Reading a Minibinder Interface Through Its Side Chains

The starting design was a 94-residue helical minibinder, modelled against a target helix and the strands and loops beside it. The target was an HTH AsnC-type domain-containing protein from Pseudonocardiaceae, possibly just one domain of it. Every structure and binding effect described here was computed rather than measured.

Target sequence: MDAIDRTILTELISDGRLSFRDLAARVRLSPTATAERVRRLQETGVISGFRAEVDLAALGRPLRAFIDVRLRPGPDHAELEAGLLDQPAVLGGVHVTGRWDYTLTVACRDVAELDELVMAMPRDHGVVEMNTRLVLRELAGSGVDAVTRLLG

Starting binder: SDDNPVISFPYKGKEGKLIKLLKQLEELSKKDRKDEKVKKEIRNIIKQIFRLVFEIRGKKDEEVLELMAELMVEVLGLDEKVLKEVAEEVLEES

Modelled complex:
């Protein structure tokens, strides 16, 4: 990955809707050469995708939380993991070190939905210990700006 | 006397207790808010929530309390005036 590729990534991280013409002007290449570089970055997986950022509160899901879970011992963790992720309010999760097995990210419409989600964990999903932490505020500049700093 | 020694899972610990209090508050918020008994119960649970927030934080964290109050307005539709009054009462506790 060369300096031109790093500039392309920086520009697209800042504005993923840039046309190849606009991007090409910024990196001082032809639109065709620019498009070929973007295609290669996508094919090699350096660009993993383009996505809209969506405000979950605007979708009626303002109650966000992290749920740490520990599963019962046994051979069925793959099935339990899949079940955890298949729940309607669960946005995603990670497998972690420490006393917990997973931390799930959730977004709920209200407390009743969060309560049902939490109650379902031990009932339906093999969870033997859990901890729910409410998200109060997302820190400014998280995510996109951090990646730009890594590109130098 | 119920001899149930088991802590109600999954509301174990301070974070779980917070969710349980929010659930109780949400149920109360659907009742007639002009009823003086309901108003008193709402204020009492808000007070318990704010004290628990301070316990979770390990200090009287006014910023976190304000953020928690904002969440309660957004999620539960509670009156900002009531939340401010209860916050001031809890902040004045020793």

Binder Phe9, Pro10 and Tyr11 lay against the target surface formed by Val118, Met119, Pro122 and Val128 to Met130. The binder's second helix ran along target Val111 to Asp115, and its fourth helix reached target Pro62, Leu63, Leu136 and Arg137. Each mutant was built on the best design so far, called the baseline, and compared with it. Substitutions always refer to the binder.

The first mutant combined Tyr11→Glu and Ile19→Tyr. Tyr11 had hydrogen-bonded to target Asp115 and rested on Val118 and Met119, while Ile19 touched target Leu114, Thr132 and Leu134. When it came to this pair, predicted binding got far worse. The binder shifted: Glu11 now hydrogen-bonded to target Thr132, Tyr19 gained Asp115 and Val118 but lost Leu134, and Pro10 left target Val118 and Met119. Repulsion between Glu11 and target Asp115, or the bulk of Tyr19, may have displaced it.

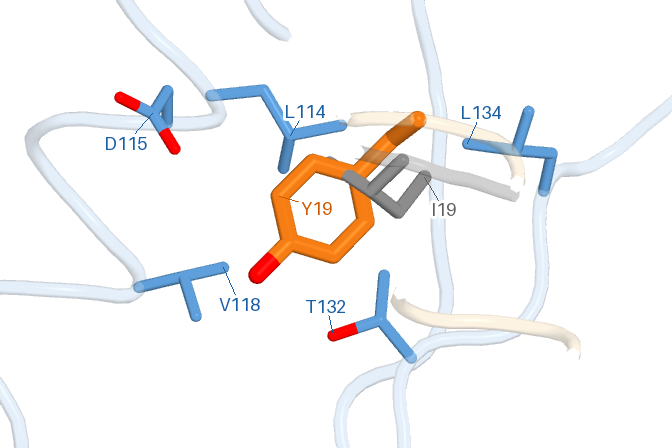
Ile19→Tyr near target Leu114, Asp115, Val118, Thr132 and Leu134, with the old side chain gray, the new one orange and target residues blue. These views use one predicted model apiece and draw its polar contacts as dashes; the text goes by what most predictions agree on, which may be fewer bonds.

Phe9→Val came with Tyr11→Lys, replacing the ring against target Pro122, Val128 and Glu129 and the ring bonded to target Asp115. In this variant, predicted recognition of the target was far poorer than in the baseline. No reliable arrangement of the complex emerged. Removing both rings plausibly cost too much nonpolar surface.

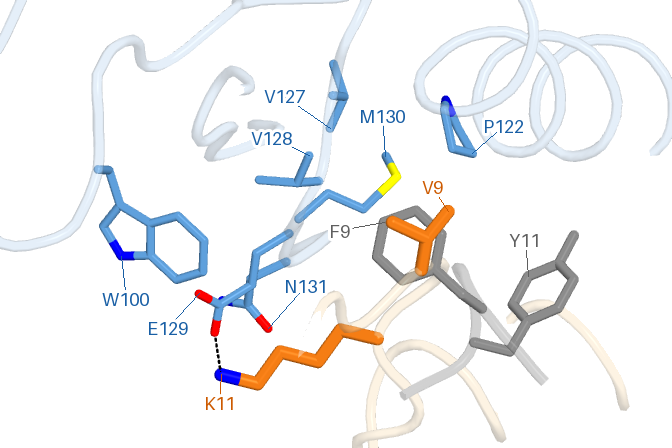
Phe9→Val and Tyr11→Lys near target Trp100, Pro122 and Val127 to Asn131.

Lys23→Arg was paired with Met68→Thr. Lys23 had formed a salt bridge with target Asp115, whereas Met68 only grazed target Leu134 and Leu136. The complex bearing these substitutions was likely much looser than the baseline's. Its geometry was too uncertain to assign contacts or blame, but keeping a positive charge at position 23 had not been enough.

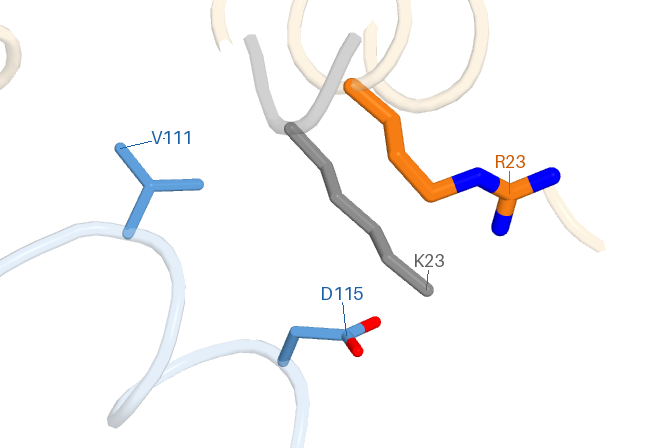
Lys23→Arg, overlaid on the earlier pose, beside target Val111 and Asp115.

Pro10→Ala and Glu15→Asp shortened two side chains. Pro10 had sat on target Val118, Met119 and Met130, and Glu15 against target Asn131 and Arg133. Honestly, this mutant looked like a wash in the prediction. Both new residues made only glancing contact, and Ile19 lost target Leu134. Those interactions apparently contributed little, and the baseline stayed.

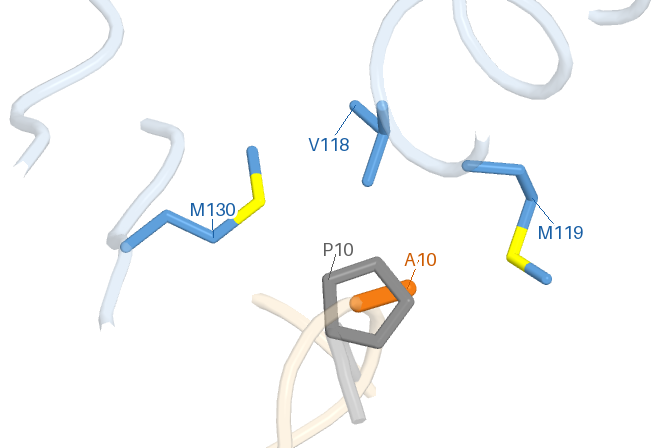
Pro10→Ala beside target Val118, Met119 and Met130.

Lys23→His and Glu26→Ile altered the second helix. Lys23 had paired with target Asp115; Glu26 had hydrogen-bonded to the backbone of target Val111 and Ala112, despite lying near the like-charged Asp110. Relative to the baseline, computed binding deteriorated sharply. The model could not place the binder with confidence. Histidine is mostly uncharged and an isoleucine side chain cannot hydrogen-bond, so two polar anchors may have gone together.

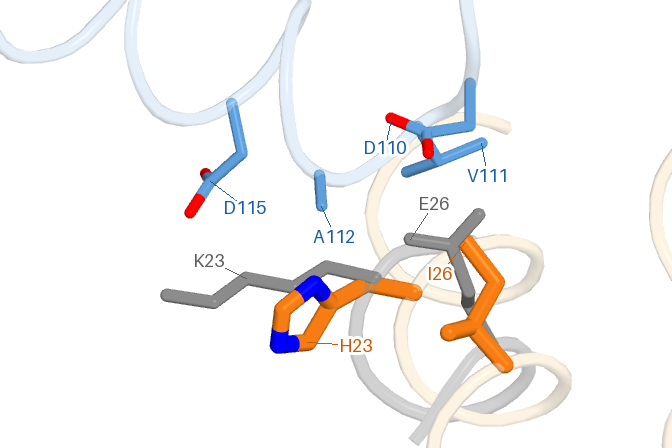
Glu26→Ile and Lys23→His near target Asp110, Val111, Ala112 and Asp115.

Tyr11→Arg and Lys23→Tyr replaced both partners of target Asp115. This variant was expected to show much weaker binding than the baseline. Arg11 made a salt bridge to that aspartate and kept target Met119, but lost Val118. Tyr23 lay on target Val111 and Ala112, and Glu15 lost target Arg133. One new salt bridge apparently could not replace the original combination of ring, hydrogen bond and charge pair.

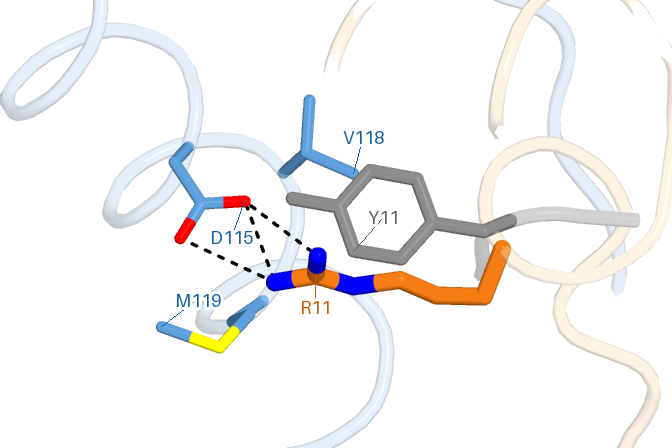
Tyr11→Arg beside target Asp115, Val118 and Met119.

Ile19→Met accompanied Lys23→Arg, changing the contact with target Leu114, Thr132 and Leu134 and the bridge to target Asp115. With these substitutions, predicted binding got worse. Met19 retained only target Leu114, Arg23 touched target Val111 and Ala112 without bridging to Asp115, and Pro10 lost target Met119. Arginine shares lysine's charge but has a different reach and shape, which may explain the missing bridge; thinner packing at position 19 could also have contributed.

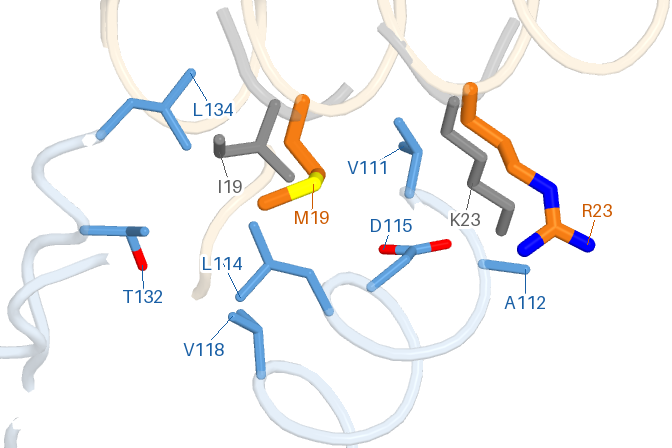
Ile19→Met and Lys23→Arg near target Val111, Ala112, Leu114, Asp115, Val118, Thr132 and Leu134.

Tyr11→Ser was combined with Met68→Arg. The tyrosine had spanned target Asp115, Val118 and Met119, and the methionine had skimmed target Leu134 and Leu136. In this variant, computed recognition fell far below that of the baseline, and no dependable pose was found. Serine kept a hydroxyl but probably lacked the reach to use it, while Arg68 put a charge near nonpolar side chains.

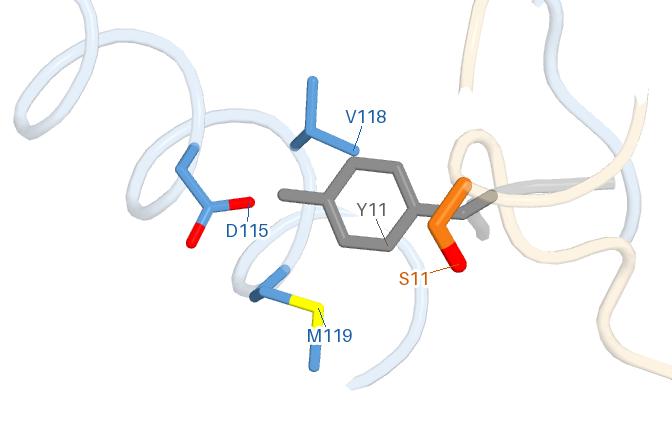
Tyr11→Ser beside target Asp115, Val118 and Met119.

Leu22→Ile and Val64→Thr changed a residue resting on target Val111 and another just brushing target Leu136. The resulting complex was likely far looser than the baseline's, with no trustworthy placement. The sparse original contacts did not explain so large an effect. Isoleucine's branching near the backbone or threonine's polarity might have disturbed the binder's own helical packing.

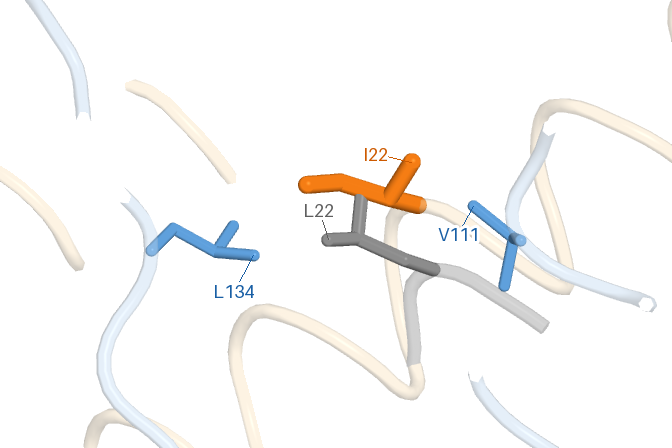
Leu22→Ile near target Val111 and Leu134.

Asn4→Asp and Gly13→Asn affected two loop residues with no consistent target contact. Honestly, this mutant looked like an improvement in predicted binding, and it became the baseline. Asn13 hydrogen-bonded to target Asn131, while Asp4 still had no steady partner. Three contacts disappeared: Pro10 with target Met119, Glu15 with target Arg133, and Ile19 with target Leu134. The added amide bond partner was a plausible source of the gain, although neither substitution was tried alone.

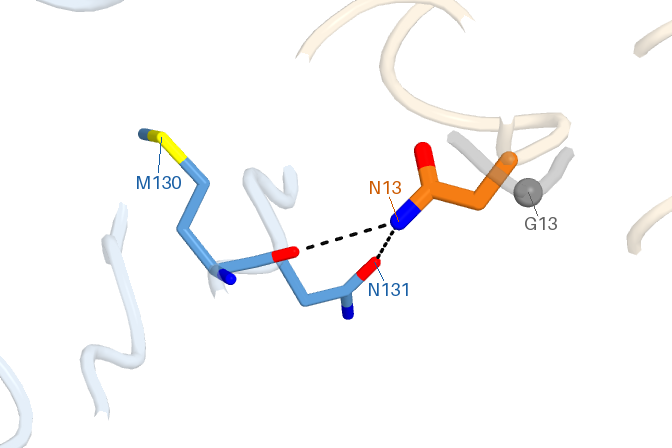
Gly13→Asn beside target Met130 and Asn131.

On this baseline, Phe9→Ile was paired with Glu15→Ser. Phe9 had covered target Pro122 and Val127 to Met130, while Glu15 made only faint contact with target Asn131 and Thr132. Relative to the baseline, modelled binding deteriorated greatly. Without a settled pose, the cost of losing the ring could not be separated from that of shortening residue 15.

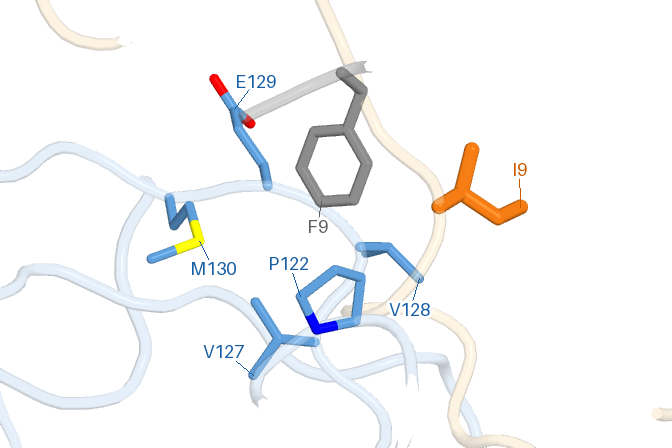
Phe9→Ile, overlaid on the earlier pose, near target Pro122 and Val127 to Met130.

Leu67→Tyr and Val75→Glu altered the fourth helix, where Leu67 had leaned on target Leu136 and Arg137, and Val75 on target Pro62 and Leu63. This variant was predicted to bind much more weakly than the baseline, and its position was unresolved. A bulky ring may have crowded one site, and a carboxylate probably suited the other, nonpolar one poorly.

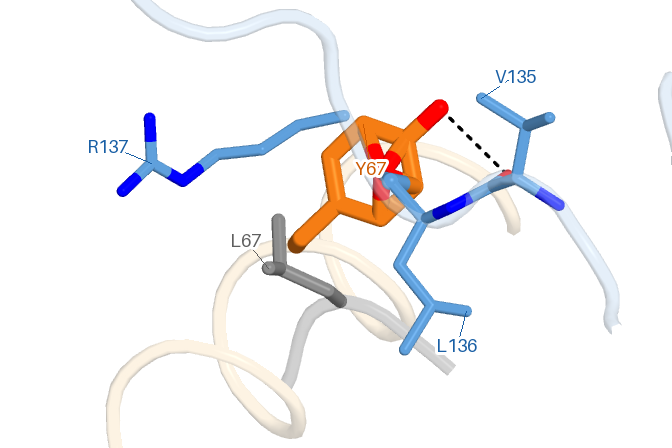
Leu67→Tyr beside target Val135, Leu136 and Arg137.

Leu67→Phe and Val75→Asn changed the same contacts, with target Leu136 and Arg137 and with target Pro62 and Leu63. For this pair, predicted binding got far worse, again without a credible pose. Omitting the hydroxyl and the charge had not helped, suggesting that aromatic bulk at 67, polarity at 75, or both were the difficulty.

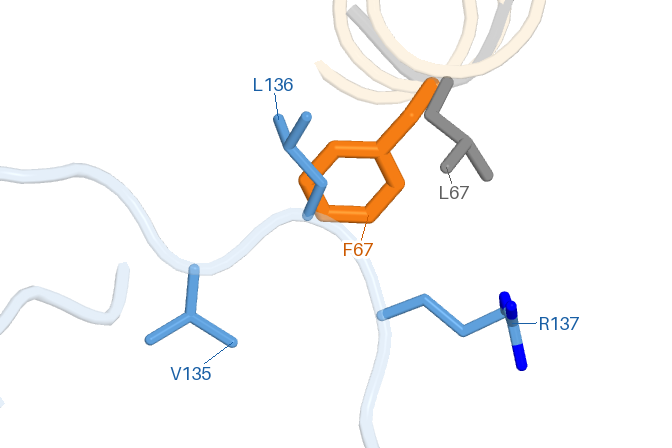
Leu67→Phe, overlaid on the earlier pose, beside target Val135, Leu136 and Arg137.

Val6→Glu came with Phe9→Ile. Val6 had no regular target partner, and Phe9 had lain across target Pro122 and Val127 to Met130. In this variant, predicted recognition improved over the baseline, and both substitutions were carried forward. Ile9 kept all those contacts except Val127, and Glu6 lightly touched target Pro122 and Arg123. Attraction to that arginine may have helped, though no salt bridge appeared. Since Phe9→Ile had fared badly alongside Glu15→Ser, its accompanying substitution mattered: Ser15 may have hurt, Glu6 may have compensated, or both.

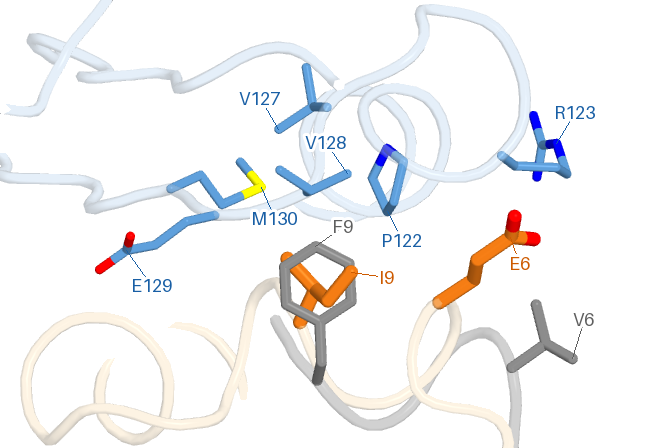
Phe9→Ile and Val6→Glu near target Pro122, Arg123 and Val127 to Met130.

Pro10→Val and Ile19→Leu came next. Pro10 now touched target Val118, Pro122 and Met130, and Ile19 touched target Leu114, Asp115 and Thr132. The mutant complex was likely about as tight as the baseline's, and it was not kept. Val10 traded target Met130 for Met119, and Leu19 lay on target Leu114 and Val118. Binder Glu6, Ile7 and Glu15 gained contacts with target Arg123, Met119 and Asn131 respectively, while Lys23 lost target Ala112. Similarly sized nonpolar groups seemed to redistribute the packing without net benefit.

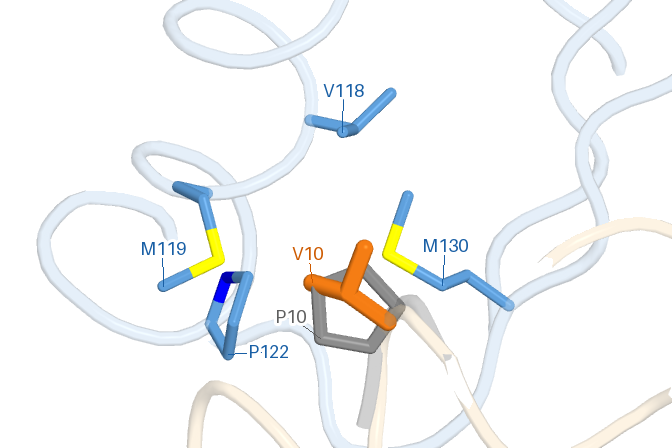
Pro10→Val beside target Val118, Met119, Pro122 and Met130.

Gln24→Lys and Lys84→Asn changed two helical residues without stable target contacts. Honestly, the computed result looked like a wash. Neither replacement engaged the target, which probably explained the indifference, and the baseline was retained.

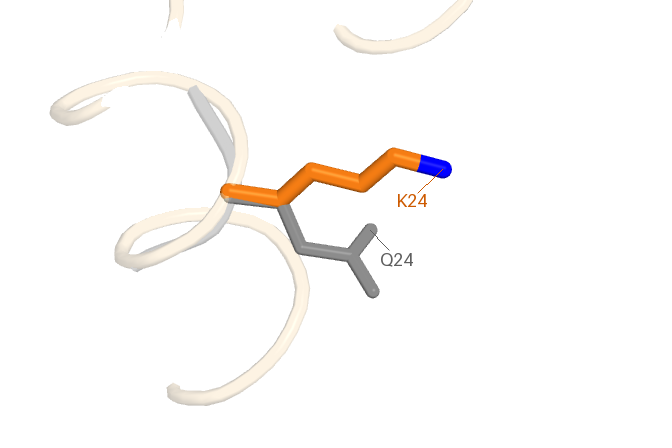
Gln24→Lys, with no target residue close enough to be drawn.

The best design overall therefore carried Asn4→Asp, Val6→Glu, Phe9→Ile and Gly13→Asn. It was predicted to bind far better than the starting design, with a confidently modelled interface.

Final binder: SDDDPEISIPYKNKEGKLIKLLKQLEELSKKDRKDEKVKKEIRNIIKQIFRLVFEIRGKKDEEVLELMAELMVEVLGLDEKVLKEVAEEVLEES

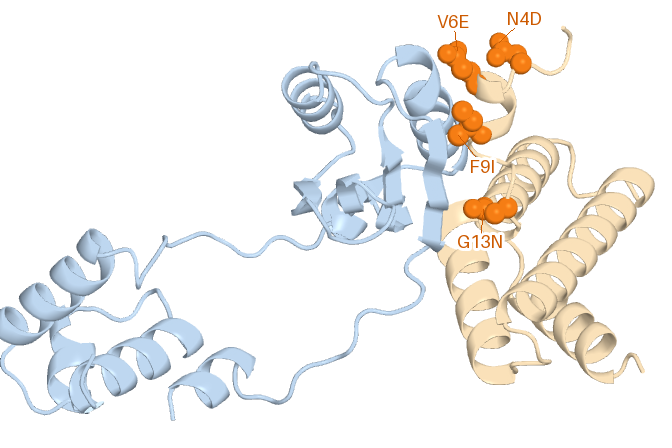
The whole final complex, with the target pale blue, the binder pale orange and side chains differing from the start shown as orange spheres.

Because substitutions came in pairs, the preferences at single positions remained inferences. The predictions favored keeping Tyr11 and Lys23 around target Asp115, one supplying a hydrogen bond and a ring against target Met119, the other a salt bridge. Every mutant replacing either fared worse. Along the second helix, they favored isoleucine or leucine at 19 against target Leu114, Leu22 against target Val111, and Glu26 bonding to the backbone of target Val111 and Ala112. On the fourth helix, the preferred design kept Glu63 paired with target Arg137, Leu67 on target Leu136, and Leu71, Glu74 and Val75 over target Pro62 and Leu63.

The predicted gains came near the binder's N-terminus: Asn13 bonding to target Asn131, in company with Asp4, and a nonpolar Ile9 on target Pro122 and Val128, in company with Glu6. Position 10 tolerated small nonpolar residues, and positions 24 and 84 seemed to matter little. The predictions argued against pairing an aromatic residue at 67 with a polar one at 75, against larger or longer side chains at 19, and against assuming that a conservative swap, such as arginine for Lys23, would preserve an interaction.